The binder covers a surface of the PAS domain of ArcB, the aerobic respiration control sensor protein of Escherichia coli, where an exposed strand lies between two helical patches.

Target sequence: QSSFLRSFLDASPDLVFYRNEDKEFSGCNRAMELLTGKSEKQLVHLKPADVYSPEAAAKVIETDEKVFRHN

Starting minibinder, 91 residues: LAFLLIYLIKKLTKLAKKFFKTGDDEFLLTIIAKDDDGDDVKVNILLEKEFHVDENGRKSITVHAHALIILPNGKVILHVGITFDLNDDDN

Predicted starting complex, target first:
Amino acid sequence: QSSFLRSFLDASPDLVFYRNEDKEFSGCNRAMELLTGKSEKQLVHLKPADVYSPEAAAKVIETDEKVFRHN
Amino acid sequence: LAFLLIYLIKKLTKLAKKFFKTGDDEFLLTIIAKDDDGDDVKVNILLEKEFHVDENGRKSITVHAHALIILPNGKVILHVGITFDLNDDDN
């Protein structure tokens, strides 16, 4: 399953990643790996604060709140 | 989960292209999608723009599409980022 999904993701030059309910990275494409300098395997279970600058991580938290409260 | 994610990435890409052409900086919406079993799932979507100017003065806009996928057994946060160059040729 992950290789099928990953093959689809890598056909796109766009930035793609997804996270679980605990906000940990669960998967990404090649564009994300190039951006972060980390492989998908290295990113899994990390959180934005483990990967991004404090400013970028704070922005991600703000964005998450907007999406979670929208109804 | 894999088929739902593929569908949503395609949907978000289409939405991002439309949103890029608007004058809005942010857009929130909810859609209903089908999970891999054919059941309805709710997806909350946020679209936003981030403007960039690089060291050579090249301008671009990244449209960030964020999707909260509400599943019976948990939630997934999907992100698609699409960058549009603004320094395109006249032709």

Initially, the binder's helix rests on target Phe4, Leu5 and Phe8, its fourth strand pairs with the target backbone from Leu15 to Arg19, and its other strands face the stretch from Lys59 to His70. All structures and binding outcomes here are computed, and none has been tested experimentally. Mutations are always in the binder, and each variant is compared with the baseline, the best design up to that point.

## Variant 1

With arginine in place of Leu28 and tryptophan in place of His79, the predicted interface is plausibly as stable as before. The pose shifts, and Trp79, on the fourth strand, trades backbone pairing with target Phe17 for Arg19. Arg28, on the first strand, hydrogen-bonds to the backbone of target Lys66 but brings like charges together. Neither mutation is kept.

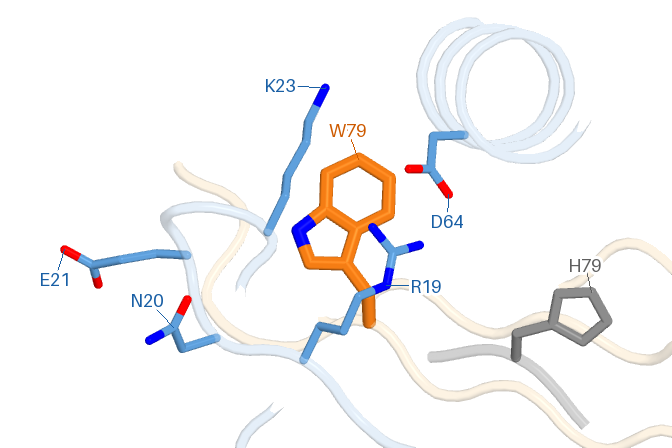
Tryptophan (orange) in place of His79 (gray) near target Arg19, Lys23 and Asp64 (blue), with the old binder overlaid on the new pose. These views use one predicted model apiece and draw its polar contacts as dashes; a bond that most other predictions lack is treated as absent in the text.

## Variant 2

With proline in place of Val76 and tryptophan in place of His79, predicted binding is stronger than for the baseline. As the pose shifts, loop position 76 moves from target Tyr18 to Phe68, while Trp79 leaves target Phe17 to lie against Arg19, Lys23, Asp64 and Val67. The rigid proline may help seat the broad indole ring, although neither mutation is tested alone. Both are carried forward.

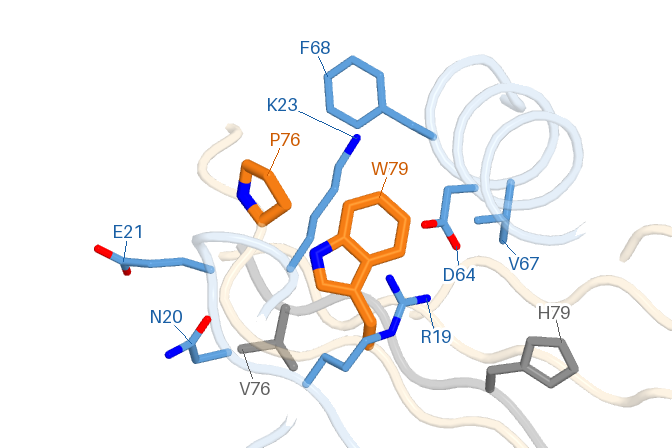
Proline in place of Val76 and tryptophan in place of His79 near target Arg19, Asp64 and Phe68, with the binders overlaid.

## Variant 3

By the model's reckoning, the variant with tryptophan in place of Lys10 and asparagine in place of Thr30 binds slightly more weakly than the baseline. Helix position 10 loses its packing against target Phe8, so a larger ring does not guarantee more contact. Asn30 hydrogen-bonds to the backbone of target His70 and Asn71, but the pair is discarded.

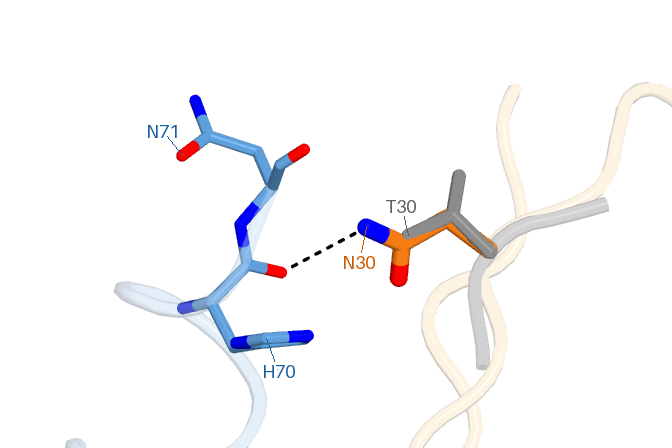
Asparagine in place of Thr30 beside target His70 and Asn71.

## Variant 4

The modelled interface with asparagine in place of Trp79, lysine in place of Ile82 and arginine in place of Thr83 is plausibly less stable. The pose shifts, the small Asn79 falls back to target Phe17, and Arg83 loses the backbone pairing with target Leu15. A salt bridge from Lys82 to target Asp14 apparently cannot compensate, and the baseline stands.

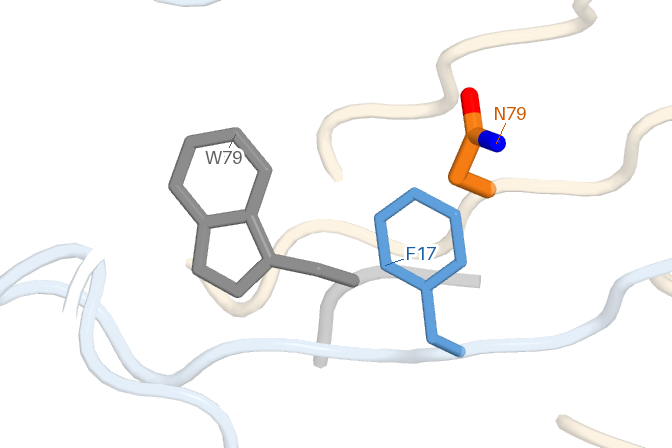
Asparagine in place of Trp79 beside target Phe17, with the binders overlaid.

## Variant 5

With isoleucine in place of Lys75 and arginine in place of Thr83, binding is predicted to be weaker than for the baseline. The nonpolar Ile75 cannot maintain the loop's salt bridge to target Glu21, whereas Arg83 retains the contacts with target Leu15. The lost bridge is the visible difference, but either mutation could be responsible, and both are dropped.

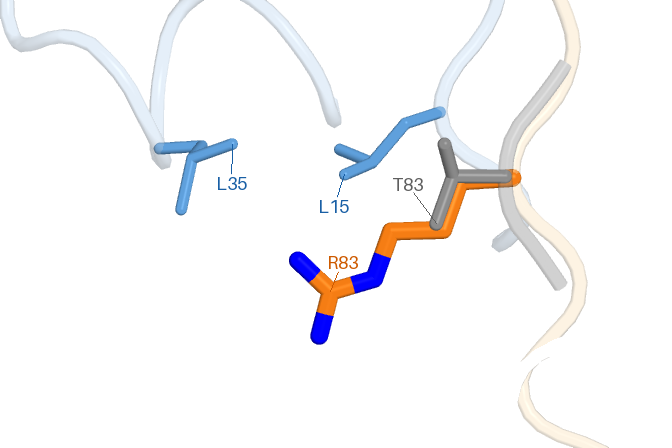
Arginine in place of Thr83 near target Leu15 and Leu35.

## Variant 6

The model rates the variant with aspartate in place of Glu26, asparagine in place of Leu29 and histidine in place of Lys75 as good a binder as the baseline, which is retained. Asp26 preserves the salt bridge to target Lys66, and the Asn29 backbone hydrogen-bonds to target His70. The bridge to target Glu21 again disappears, suggesting that it is dispensable and that Arg83 contributed to the previous decline.

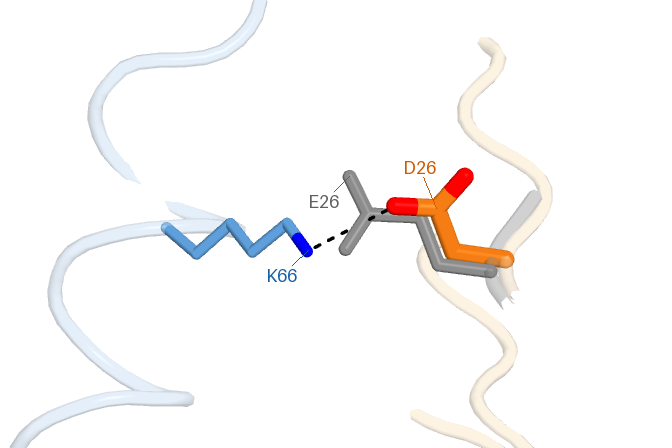
Aspartate in place of Glu26 beside target Lys66.

## Variant 7

With histidine in place of Gly81 and lysine in place of Phe84, the computed interface is plausibly more stable. Both lie on the fourth strand. His81 keeps glycine's backbone pairing with target Phe17, adding packing there and a hydrogen bond to target Arg19. Lys84 forms a salt bridge with target Asp14, whose charge phenylalanine could not complement. Both mutations enter the baseline.

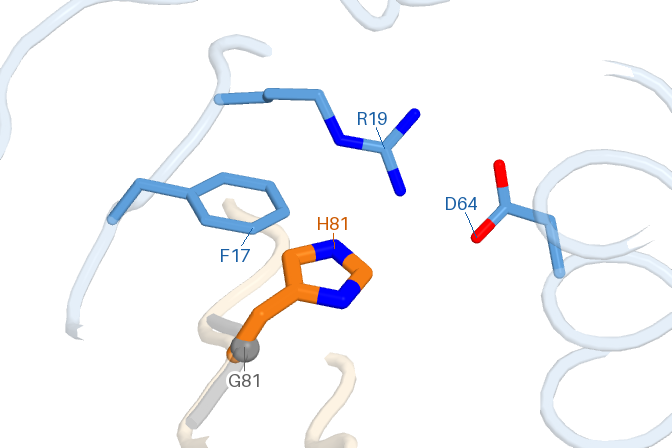
Histidine in place of Gly81 near target Phe17, Arg19 and Asp64.

## Variant 8

With valine in place of Lys10, tryptophan in place of Leu68 and glutamate in place of His81, predicted binding is far weaker than for the baseline. Val10 still touches target Phe8, but Glu81 loses target Arg19. Trp68, on the third strand, reaches beyond target Val67 and Phe68 to Lys23 and Asp64, possibly crowding binder Trp79. The effects cannot be separated, and none of the mutations is kept.

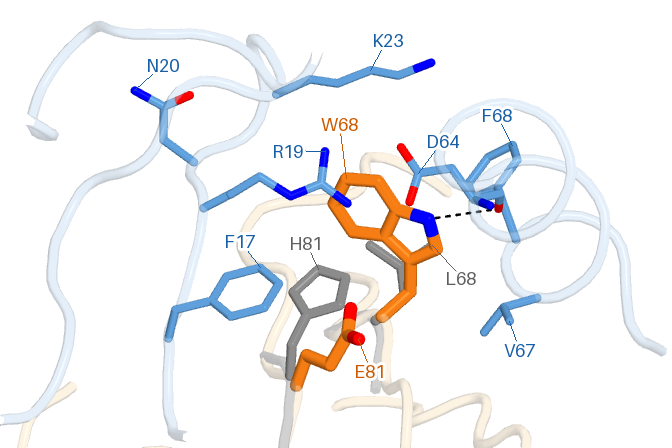
Tryptophan in place of Leu68 and glutamate in place of His81 near target Phe17, Lys23, Asp64 and Phe68.

## Variant 9

By the model's reckoning, valine in place of His81 and phenylalanine in place of Lys84 make a weaker binder than the baseline. Val81 keeps the pairing with target Phe17 but loses Arg19, and Phe84 gives up the salt bridge to target Asp14. Removing the polar contacts gained in variant 7 probably explains the decline, and the variant is set aside.

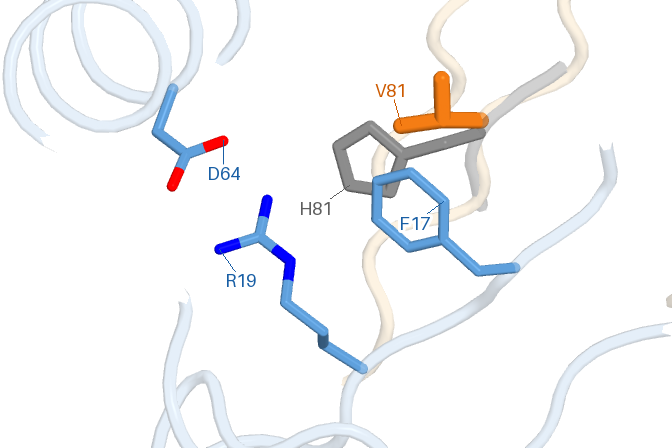
Valine in place of His81 near target Phe17 and Arg19.

## Variant 10

The predicted interface with glutamate in place of Lys42 and threonine in place of Ile77 is plausibly as stable as before. Glu42 loses the hydrogen bond to target Asn71, while Thr77 keeps the backbone pairing with target Glu21. Binder His81 also parts from target Arg19, hinting that this contact matters little. The baseline is unchanged.

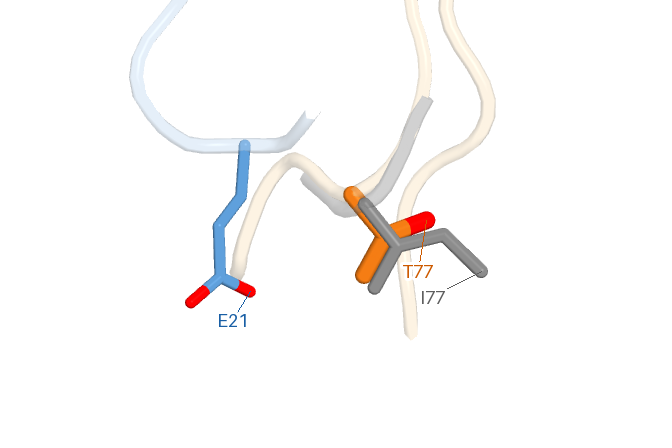
Threonine in place of Ile77 beside target Glu21.

## Variant 11

With glutamine in place of Ile77 and glutamate in place of Leu78, binding is expected to be weaker than for the baseline. Gln77 preserves the backbone pairing. Glu78 gains a hydrogen bond to target Ser26 but sets a charge against target Tyr18, where shedding water may cost more than it does for leucine. Binder Lys75 also loses its bridge to target Glu21. Neither mutation is adopted.

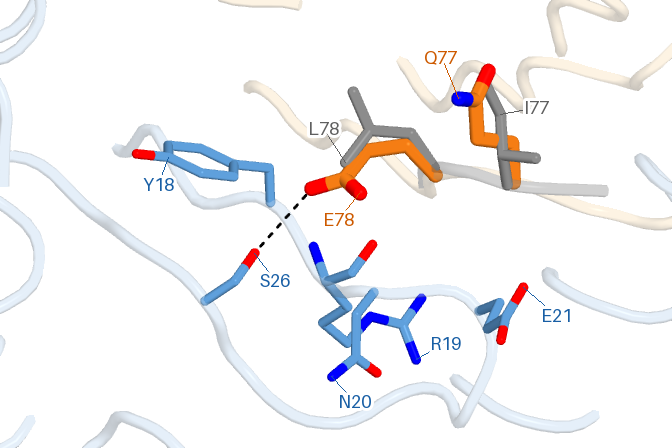
Glutamine in place of Ile77 and glutamate in place of Leu78 near target Tyr18, Glu21 and Ser26.

## Variant 12

In the model, leucine in place of Ile70 and methionine in place of His81 give as good a binder as the baseline, which stays. Binder position 70 is peripheral with either side chain. Met81 holds target Phe17 without engaging Arg19, which points to Lys84 as the likelier source of the gain in variant 7.

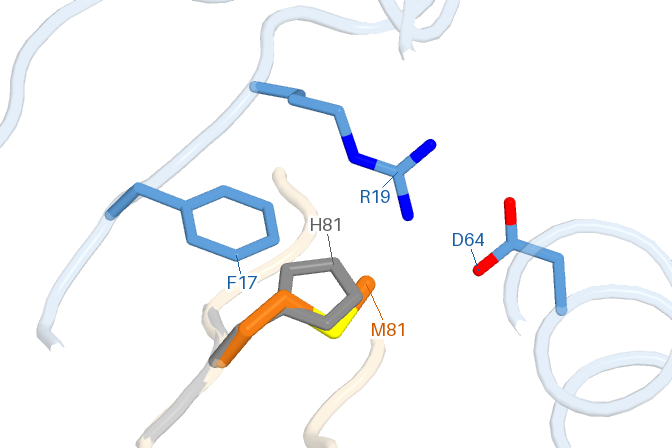
Methionine in place of His81 near target Phe17 and Arg19.

## Variant 13

With lysine in place of His66, valine in place of Pro76 and aspartate in place of Trp79, the modelled interface is plausibly as stable as before. The pose shifts and Val76 leaves target Phe68. Asp79 forms a salt bridge with target Arg19, as does binder Lys66 with target Asp64, although each also nears a like charge. Charge pairing may thus substitute for tryptophan's packing, but the baseline is retained.

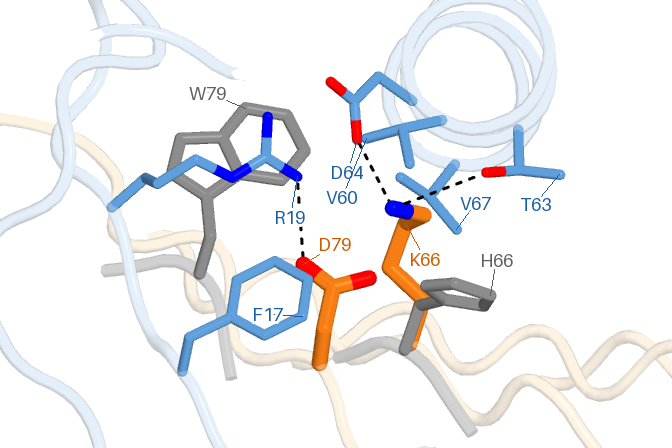
Lysine in place of His66 and aspartate in place of Trp79 near target Arg19 and Asp64, with the binders overlaid.

## Variant 14

With phenylalanine in place of Leu5 and tyrosine in place of Leu46, computed binding is weaker than for the baseline. Phe5 additionally reaches target Leu9, and Tyr46, on the second strand, hydrogen-bonds to target Lys66. However, binder Ile6 and Ile9 lose some of their packing, suggesting that the added bulk unsettles the helix. Both mutations are dropped.

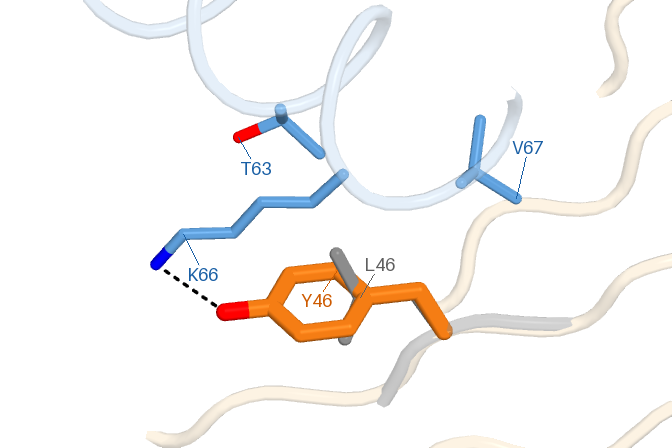
Tyrosine in place of Leu46 near target Thr63, Lys66 and Val67.

## Variant 15

By the model's reckoning, the variant with glutamine in place of Glu26 and valine in place of Leu78 binds as well as the baseline. Neutral Gln26 gives up the salt bridge to target Lys66, and the shorter Val78 only grazes target Tyr18. Neither original contact seems essential, though the baseline remains in use.

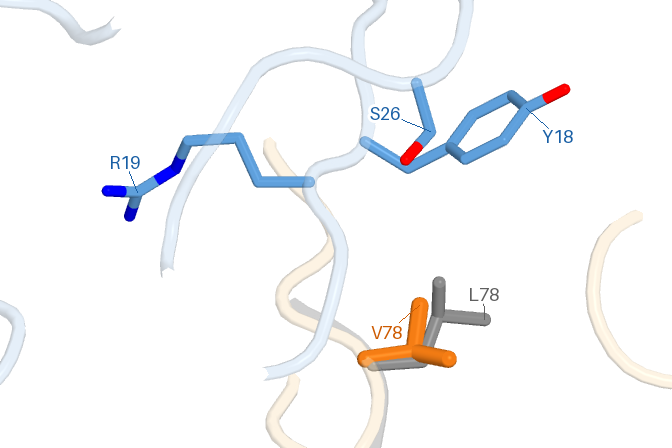
Valine in place of Leu78 near target Tyr18 and Arg19.

## Variant 16

The predicted interface with isoleucine in place of Val80 and phenylalanine in place of Leu86 is plausibly a little more stable. Ile80, like valine, only brushes target Phe17 and Tyr18, and position 86 has no persistent partner on the target before or after. The contacts do not explain this slight gain. Both mutations are carried forward.

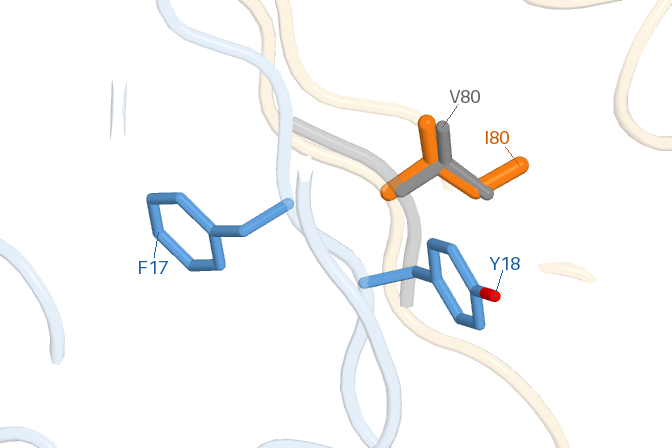
Isoleucine in place of Val80 near target Phe17 and Tyr18.

## Variant 17

With valine in place of Ile9, arginine in place of Leu28 and alanine in place of His66, predicted binding is stronger than for the baseline. Val9 keeps target Phe8 and exchanges Val16 for Leu9. Arg28 still rests on target His70, despite the like charge of nearby target Lys66, and Ala66 largely withdraws from target Thr63. Smaller side chains may ease the fit, but the contacts offer no clear cause. All three are kept.

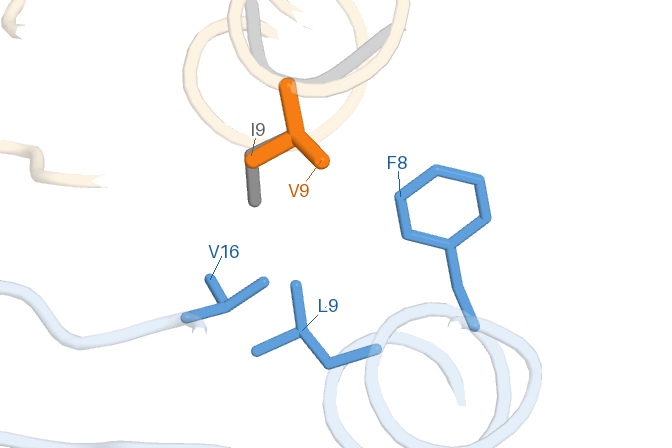
Valine in place of Ile9 near target Phe8, Leu9 and Val16.

## Variant 18

The model rates the variant with alanine in place of Ile45 and tyrosine in place of Trp79 a far weaker binder than the baseline. Ala45 loses a backbone hydrogen bond to target His70. Tyr79 still pairs with target Arg19, but its smaller ring misses target Val67 and Phe68, and the binder helix alters its packing. Lost nonpolar contact may contribute, although neither mutation is isolated. Both are rejected.

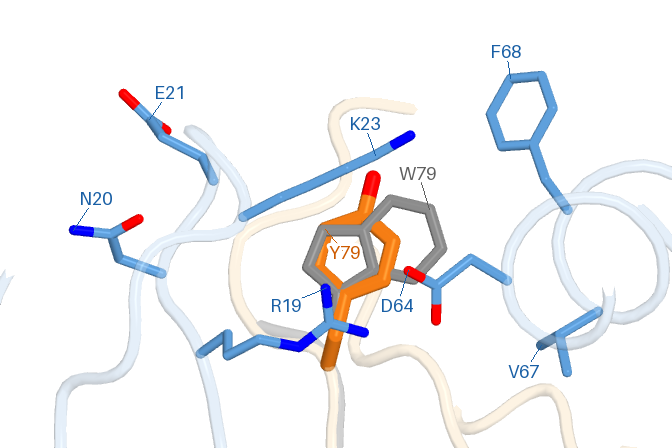
Tyrosine in place of Trp79 near target Arg19, Val67 and Phe68.

## The resulting design

Variant 17 is the best design overall, combining its own mutations with those of variants 2, 7 and 16. Its interface is modelled with confidence, and it is predicted to bind far better than the starting design.

Final sequence: LAFLLIYLVKKLTKLAKKFFKTGDDEFRLTIIAKDDDGDDVKVNILLEKEFHVDENGRKSITVHAAALIILPNGKPILWIHITKDFNDDDN

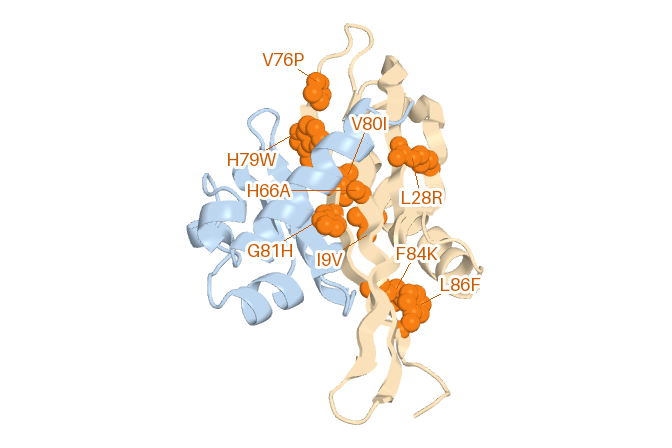
The final complex, with the target pale blue, the binder pale orange and side chains that differ from the start as orange spheres.

The predictions favor a binder whose fourth strand pairs with the target backbone from Leu15 to Glu21 through positions 77, 79, 81 and 83. Tryptophan at 79, alongside proline at 76, spans the target's strand and the helix bearing Val67 and Phe68, although a charge-paired alternative fares comparably. Lysine at 84 complements target Asp14, and position 81 accepts histidine or methionine against target Phe17.

On either side, the favored design uses moderately sized aliphatic residues: binder positions 5, 6 and 9 cover the patch around target Phe8 and Tyr18, while 46 and 68 meet target Val67. Polar binder residues Thr30 and Asn44 hydrogen-bond to target His70, and glutamates at 26 and 48 face the target's lysines, though the charge at 26 appears optional.

The predictions argue against aromatic bulk at binder positions 5, 10, 46 and 68, glutamate at 78 or 81, asparagine or tyrosine at 79, and arginine at 83. Each of these appears only alongside other mutations, so its individual cost remains an inference.